Biochemist: The target is an N-acetyltransferase from Bacillota, possibly just one domain of it: MNIVYEENNKRVAAYDGENLIGESKYNEFNDIWAANHTFVEPEYKGKGIAKQMLVTLVDAARQKGKKIRPICPFIKDQFEKNEGWSDVKYSGR

The starting binder is a nanobody, numbered sequentially along its chain: QVQLQESGGGLVQAGGSLRLSCAASGSISDNDPVTWYRQAPGKQREWVATMLAFGNKQYASSVEGRFTLSRDNAKNTVYLQMNSLKPEDTAVYYCNLLTDDGSYWGQGTQVTVSS

Computed backbone of the complex, before any changes:
């Protein structure tokens, strides 16, 4: 299983072999990544894949000097629980 | 509740190596990311590297090729092997464990690289 930041697709993707089994997508506006979609195939839930994709997205945003606006419910919840991401959280509305 | 303890820091000359350890008081799930941060005096905390599940590892561009993550599940420990150290690597190094219940931080270990 492999979790990959795909810049051209504006997402982090999870693969089981060749099969796409999850993704976390964002829309980019200037220096803001609006993180609005997180999906994991039902049979792959409970394995921490959504969290792994989110950490990968956060790390990519750091490397590119971007801020994340959490929009989807999963990502909003995770940002509330992890003060370690305050450096990449977009503080506006 | 999990407690984390960093160790392995110290004083080293430029070009040298150190291995940091982040030891947890209980089992670490492979699904719980472990992240190394560092903070130099007067600077903001900087992301260094993240250990993910399934053999996935991410590194900041400033350390890629020089630092290597590994883990020993029997010891509930994640390691950061730091090679080719530079004076700019001088900082307190912290590990963070992100669980479903929240995030946990260690107390930090000092790394000082002299020229």
């Amino acid at each position: 299983m492999n979790i990959v930041y795909e810049e051209n697709n504006k997402r982090v993707a999870a693969y089981d072999g060749e099969n796409l089994i999850g993704e976390s997508k964002y829309n980019e506006f200037n220096d803001i990544w609006a993180a609005n979609h997180t999906f994991v195939e039902p049979e792959y839930k409970g394995k921490g894949i959504a969290k792994q994709m989110l950490v990968t997205l956060v790390d990519a945003a750091r490397q590119k000097g971007k801020k994340i606006r959490p929009i989807c419910p999963f990502i909003k919840d995770q940002f509330e629980k992890n003060e370690g991401w305050s450096d990449v959280k977009y503080s506006g509305r | 509740q999990v407690q984390l303890q960093e160790s392995g820091g110290g004083l080293v000359q430029a070009g040298g190596s150190l291995r940091l350890s982040c030891a947890a008081s209980g089992s670490i799930s492979d699904n719980d990311p472990v992240t190394w941060y560092r903070q130099a005096p007067g600077k903001q905390r900087e992301w260094v590297a993240t250990m993910l599940a399934f053999g996935n590892k991410q590194y900041a561009s400033s350390v890629e090729g020089r630092f290597t993550l590994s883990r020993d599940n029997a010891k509930n420990t994640v390691y950061l092997q730091m090679n080719s150290l530079k004076p700019e690597d001088t900082a307190v190094y912290y590990c963070n464990l992100l669980t479903d219940d929240g995030s946990y931080w260690g107390q930090g270990t000092q790394v000082t690289v002299s020229s």

Structural biologist: Every structure and every change in binding here is a prediction, not a measurement.

Biochemist: What happens to binding when the binder takes the swap Phe54Trp?

Structural biologist: It likely goes up a great deal. In CDR2, phenylalanine rests only on the target's Met1, whereas tryptophan also reaches Ile49 and Gln52. The larger ring probably covers more of this partly hydrophobic patch. The binder's Asn56 also gains hydrogen bonds to the target backbone at Met1 and Ile3. This becomes our template, the best design so far, on which the next swap is made.

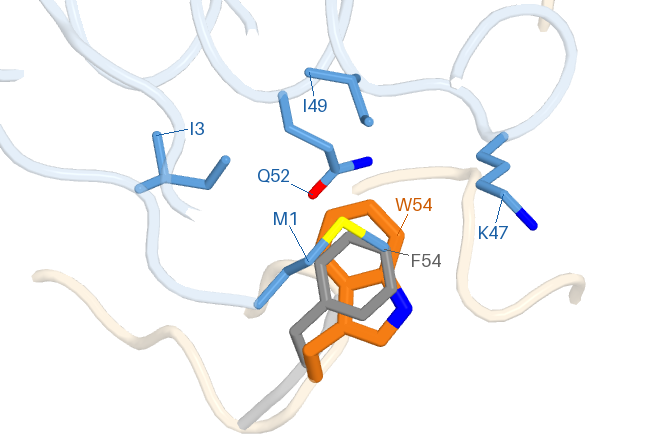
Phe54Trp, with the old side chain in gray, the new one in orange, and target residues including Met1, Ile49 and Gln52 in blue. Only one of the repeated predictions is pictured each time, with dashes for its possible hydrogen bonds; the text counts only contacts that most of the models share.

Biochemist: Is Leu98Gln a downgrade from the template, an upgrade or neither?

Structural biologist: Essentially a lateral move in the predictions, so leucine stays. This CDR3 leucine lies against the target's Lys51, Asn82 and Trp85. Glutamine gives up Lys51 and Trp85 but hydrogen bonds to Asn82 and the backbone of Lys81. The polar gains may offset the lost packing.

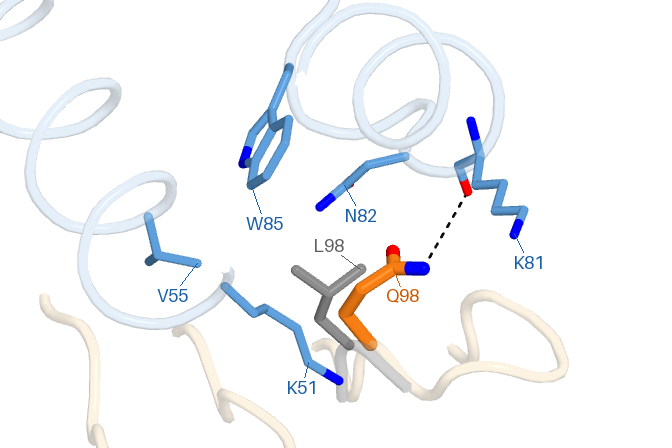
Leu98Gln beside target Lys51, Lys81, Asn82 and Trp85.

Biochemist: Characterise the binding outcome of Gly102Ala.

Structural biologist: Predicted binding is about unchanged, and the template stands. Either residue at this CDR3 position only grazes the target's Lys81. The binder's Ser103 and Trp105 pick up packing against target Asn82 and Glu83, respectively, without evident benefit.

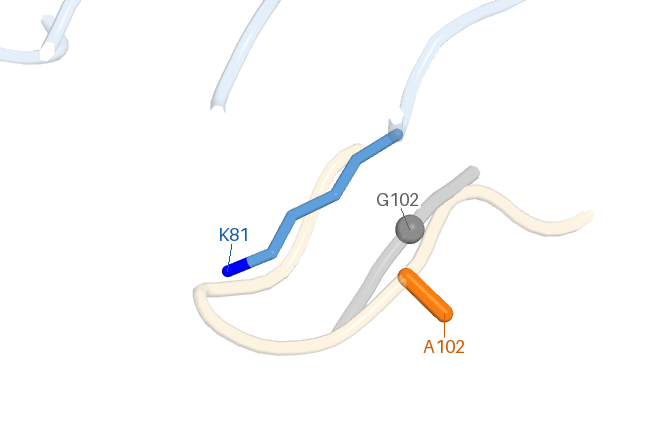
Gly102Ala near target Lys81.

Biochemist: Predict the effect of Thr50Val on complex formation.

Structural biologist: It is predicted to be strongly disfavoured, so we keep threonine. This CDR2 residue hydrogen bonds to the target's Asp59, and with valine the binder finds no reliable placement. Valine is nearly the same shape but has a methyl in place of the hydroxyl, which suggests that the hydrogen bond matters.

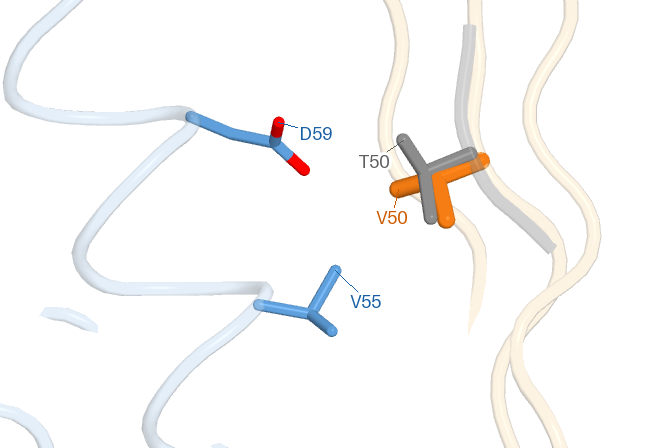
Thr50Val with target Val55 and Asp59.

Biochemist: Classify binding with Asn56Pro as increased, decreased or unchanged.

Structural biologist: Roughly unchanged, as modelled, and the swap is not kept. In CDR2, asparagine bonds to the target backbone at Met1 and Ile3 and lies against Asn2 and Ile3. Proline merely brushes Ile3. However, the binder's Trp54 gains backbone hydrogen bonds with target Ile3 and Gln52, plus packing on Lys47, which may compensate.

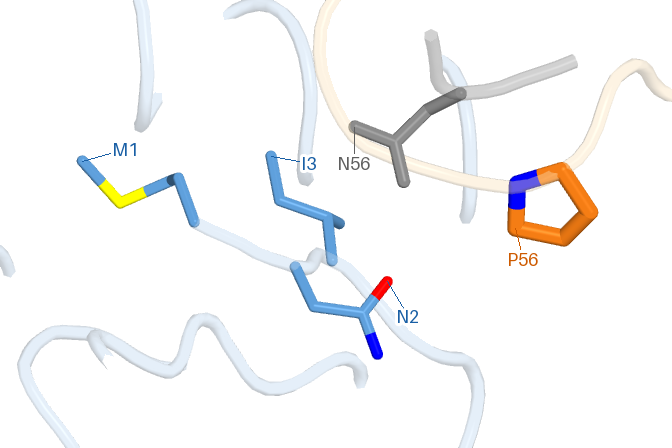
Asn56Pro alongside target Met1, Asn2 and Ile3.

Biochemist: If we swap in Leu52Ile, does the binder hold on any differently?

Structural biologist: Yes, it is expected to lose its hold badly, so leucine remains. This CDR2 leucine nestles against Gln52 and Val55 on a target helix, while the isoleucine variant yields no trustworthy complex. The two are isomers, so shape is the likely issue: branching next to the backbone may spoil the fit.

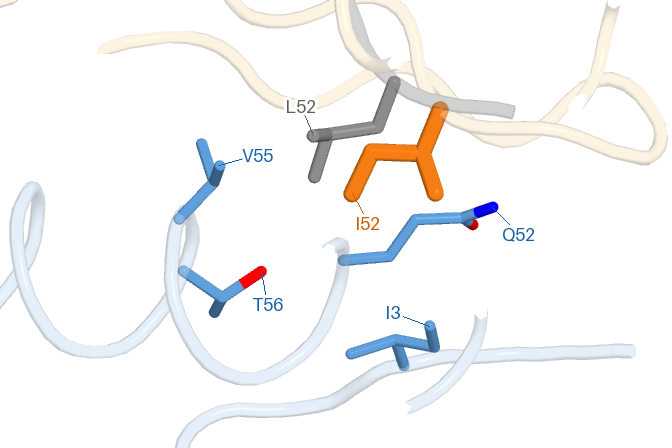
Leu52Ile with target Gln52, Val55 and Thr56.

Biochemist: What happens to binding in the Gly102Trp variant?

Structural biologist: It likely goes down, and we stay with glycine. Glycine skims the target's Lys81, but tryptophan makes no lasting contact with the target, and the binder's Asn56 loses its bond to the backbone of target Met1. Since alanine is tolerated, I suspect that bulk here disturbs the loop while offering nothing in return.

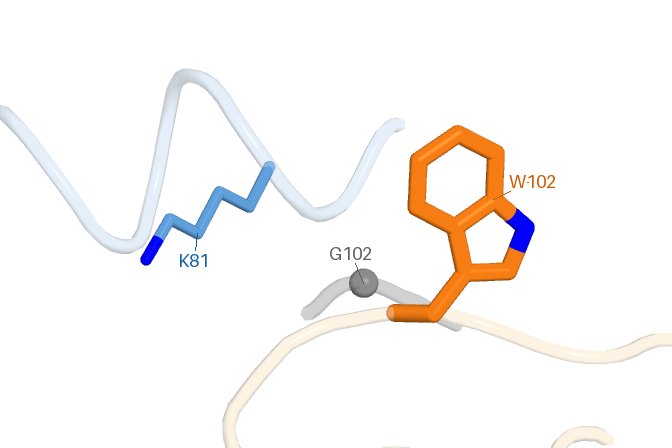
Gly102Trp near target Lys81.

Biochemist: How should we rate Pro33His against the template?

Structural biologist: As a large predicted downgrade, which we leave behind. This CDR1 proline sits against the target's Lys51 and Val55, and with histidine no convincing bound arrangement emerges. A larger, polar ring is probably a poor match for a close fit against valine.

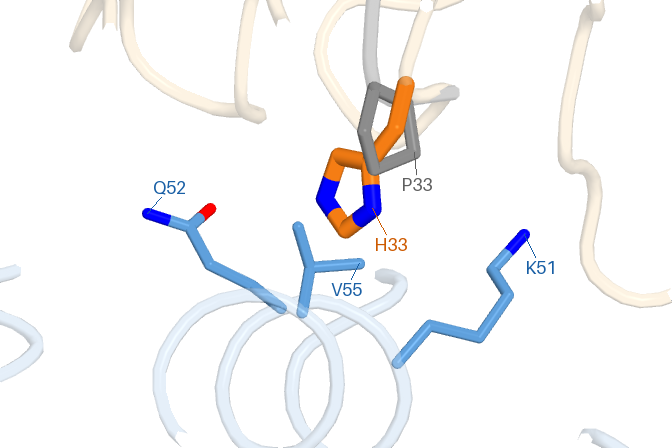
Pro33His with target Lys51, Gln52 and Val55.

Biochemist: Characterise binding with Leu52Met.

Structural biologist: Impaired, by prediction, so the template is unchanged. Methionine meets the same target residues as leucine, Gln52 and Val55, but the binder's Asn56 loses its bond and packing with target Ile3. That loss alone is a weak explanation, given that proline is tolerated at 56. More plausibly, a flexible, unbranched chain fills leucine's place less well.

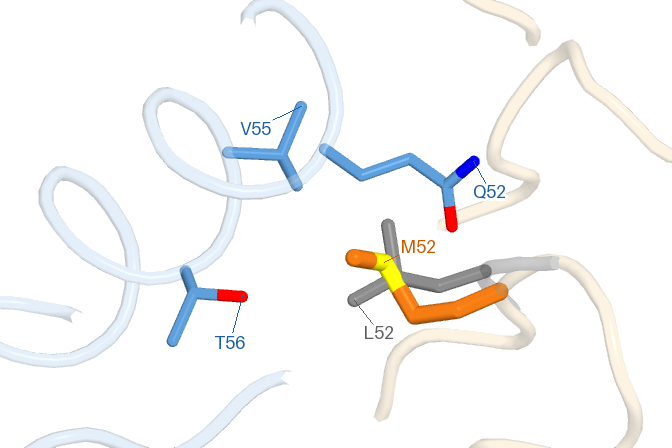
Leu52Met against target Gln52 and Val55.

Biochemist: What is the outlook for complex formation with Pro33Val?

Structural biologist: It is predicted to be favoured, and this becomes the template. Valine keeps proline's contact with the target's Val55 and drops the one with Lys51, so the contacts alone don't explain the gain. Unlike histidine, valine is compact and hydrophobic, and it may also let the backbone settle more freely than proline does.

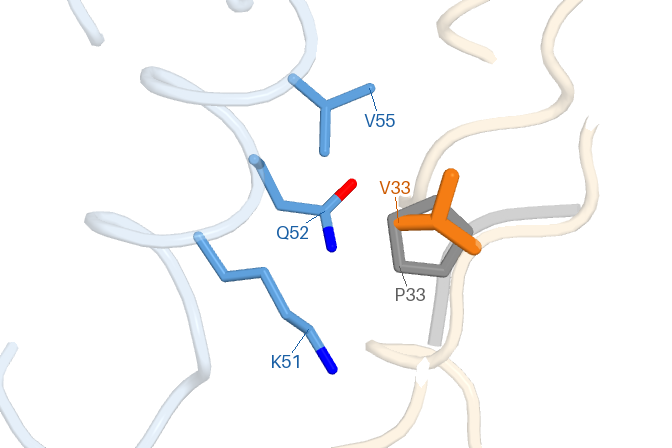
Pro33Val with target Lys51, Gln52 and Val55.

Biochemist: Is binding increased, decreased or unchanged by Gln58Asn?

Structural biologist: Increased, in the predictions, so we carry it forward. In CDR2, glutamine simply leans on the target's Asp59. Asparagine keeps that contact and adds a hydrogen bond. Being one methylene shorter apparently places its amide where the carboxylate can use it, so Asp59 now bonds with both Thr50 and Asn58 of the binder.

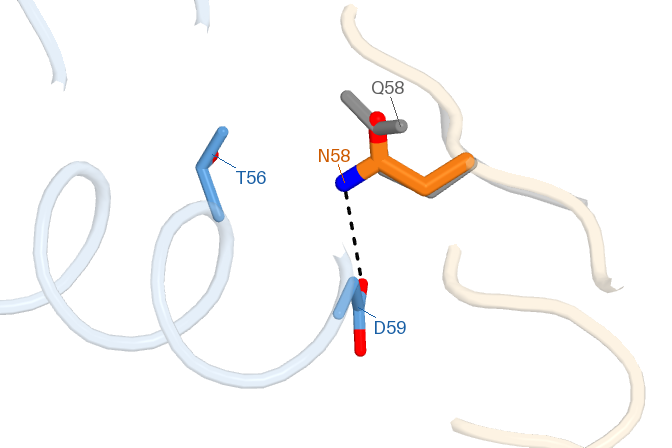
Gln58Asn beside target Thr56 and Asp59.

Biochemist: Does the binder hold on any differently with Thr50Tyr?

Structural biologist: Yes, its predicted hold is far weaker, and threonine stays. In place of a complex with threonine bonded to the target's Asp59, we get no dependable docking. Tyrosine has a hydroxyl too, but at the far end of a bulky ring. Together with valine, this suggests that the site needs a hydroxyl on a short side chain.

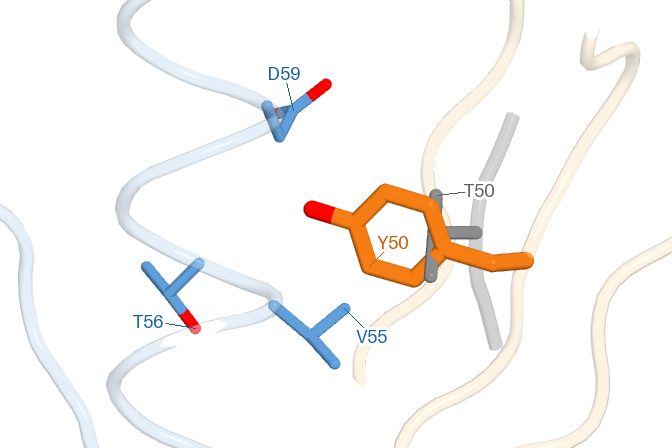
Thr50Tyr with target Val55, Thr56 and Asp59.

Biochemist: What happens to binding with Ala53Leu?

Structural biologist: It likely goes down, so we retain alanine. Both residues at this CDR2 position touch the target's Gln52 and bond to it through their backbone. Elsewhere, though, the binder's Asn31 loses hydrogen bonds with target Lys47 and Gln52, and its Tyr37 stops packing on target Arg62. A new bond from binder Arg45 to the backbone of target Glu83 seems not to make up for that. The extra bulk may be nudging CDR1 aside.

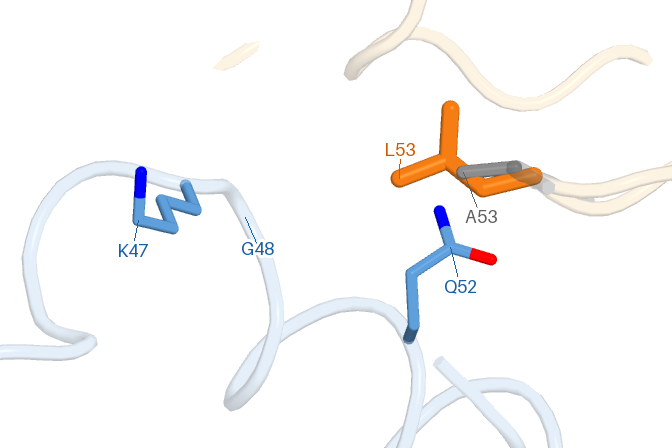
Ala53Leu near target Lys47, Gly48 and Gln52.

Biochemist: Where does Leu52Arg stand relative to the template?

Structural biologist: It is a steep downgrade, as computed, and is set aside. Arginine keeps the target's Val55, packs and hydrogen bonds with Thr56, and forms a salt bridge with Asp59. But it gives up leucine's packing on target Gln52, and the binder's Asn56 lets go of target Ile3. With isoleucine and methionine also faring worse, I infer that leucine's particular hydrophobic fit is worth more than these polar contacts.

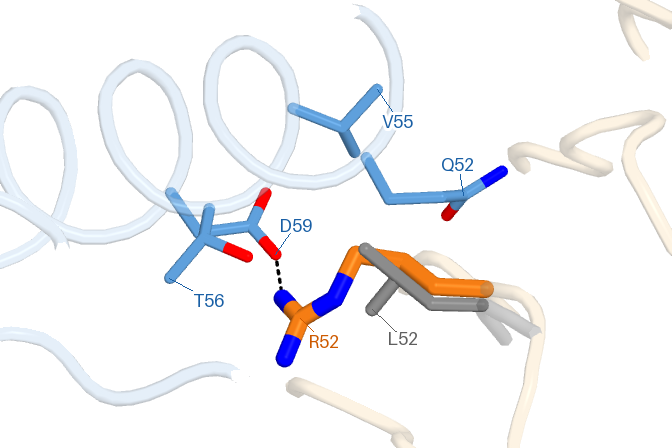
Leu52Arg with target Gln52, Val55, Thr56 and Asp59.

Biochemist: Characterise the binding outcome of Asn58Tyr.

Structural biologist: Predicted binding is severely impaired, so asparagine stays. Tyrosine still touches the target's Asp59 but makes no hydrogen bond to it. Contacts also shift farther away. Among other changes, the binder's Arg45 loses a salt bridge with target Glu83 and its Asn31 loses the bond to target Lys47, while its Asp32 gains a salt bridge with target Lys51. Glutamine also lacks the Asp59 bond, so the ring's bulk may add to the damage by shifting the binder.

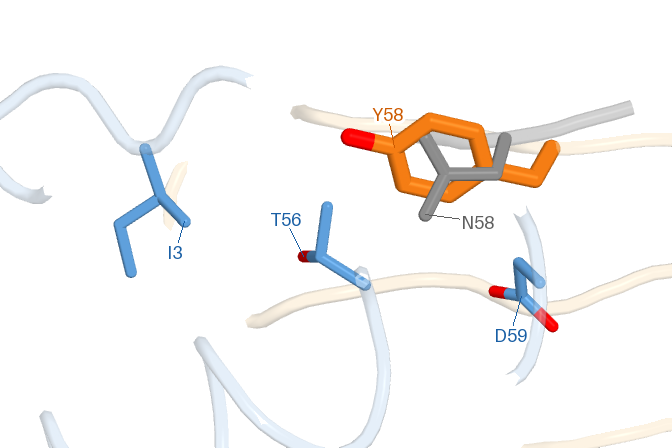
Asn58Tyr with target Ile3, Thr56 and Asp59.

Biochemist: Predict the effect of Asn56Ser on complex formation.

Structural biologist: It is predicted to be about unaffected, and the template stands. Asparagine's bonds to the target backbone at Met1 and Ile3 disappear, and serine makes no consistent contact. The binder's Thr50 gains packing on target Asp59, while its Tyr37 loses packing on target Arg62. As with proline, the Asn56 bonds appear dispensable.

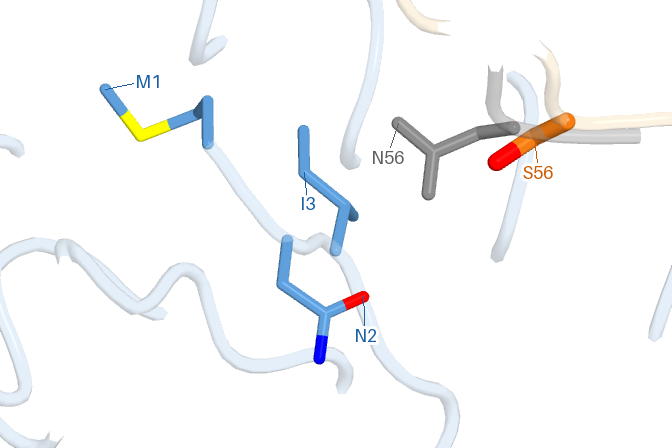
Asn56Ser alongside target Met1, Asn2 and Ile3.

Biochemist: Which design comes out best overall?

Structural biologist: The one with Phe54Trp + Pro33Val + Gln58Asn. It is predicted to bind far better than the start, with a confidently modelled interface.

Its sequence is: QVQLQESGGGLVQAGGSLRLSCAASGSISDNDVVTWYRQAPGKQREWVATMLAWGNKNYASSVEGRFTLSRDNAKNTVYLQMNSLKPEDTAVYYCNLLTDDGSYWGQGTQVTVSS

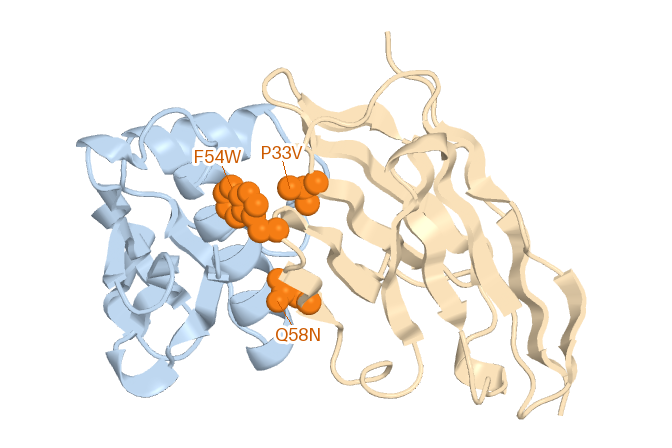
The final complex, with the target in pale blue, the binder in pale orange, and the side chains changed by Phe54Trp + Pro33Val + Gln58Asn as orange spheres.

Biochemist: So what does this target want from a binder?

Structural biologist: The predictions favour a close fit along the target helix bearing Gln52, Val55 and Asp59. On the binder, that means compact, hydrophobic valine at 33 and specifically leucine at 52, both against target Val55, with a small residue at 53. They favour short hydrogen bond donors, Thr50 and Asn58, facing target Asp59, and a large aromatic, Trp54, over target Met1, Ile3 and Ile49.

Around that core, the binder's Tyr37 and Trp47 meet target Arg62, its Asp100 pairs with target Lys51, and its Arg45 and Trp105 engage target Glu83, though no step tests these positions. Binder positions 56 and 98 tolerate the swaps tried. The predictions argue against bulky replacements at 33, 50, 53, 58 and 102, against removing the hydroxyl at 50, and against trading away Leu52, even for a salt bridge.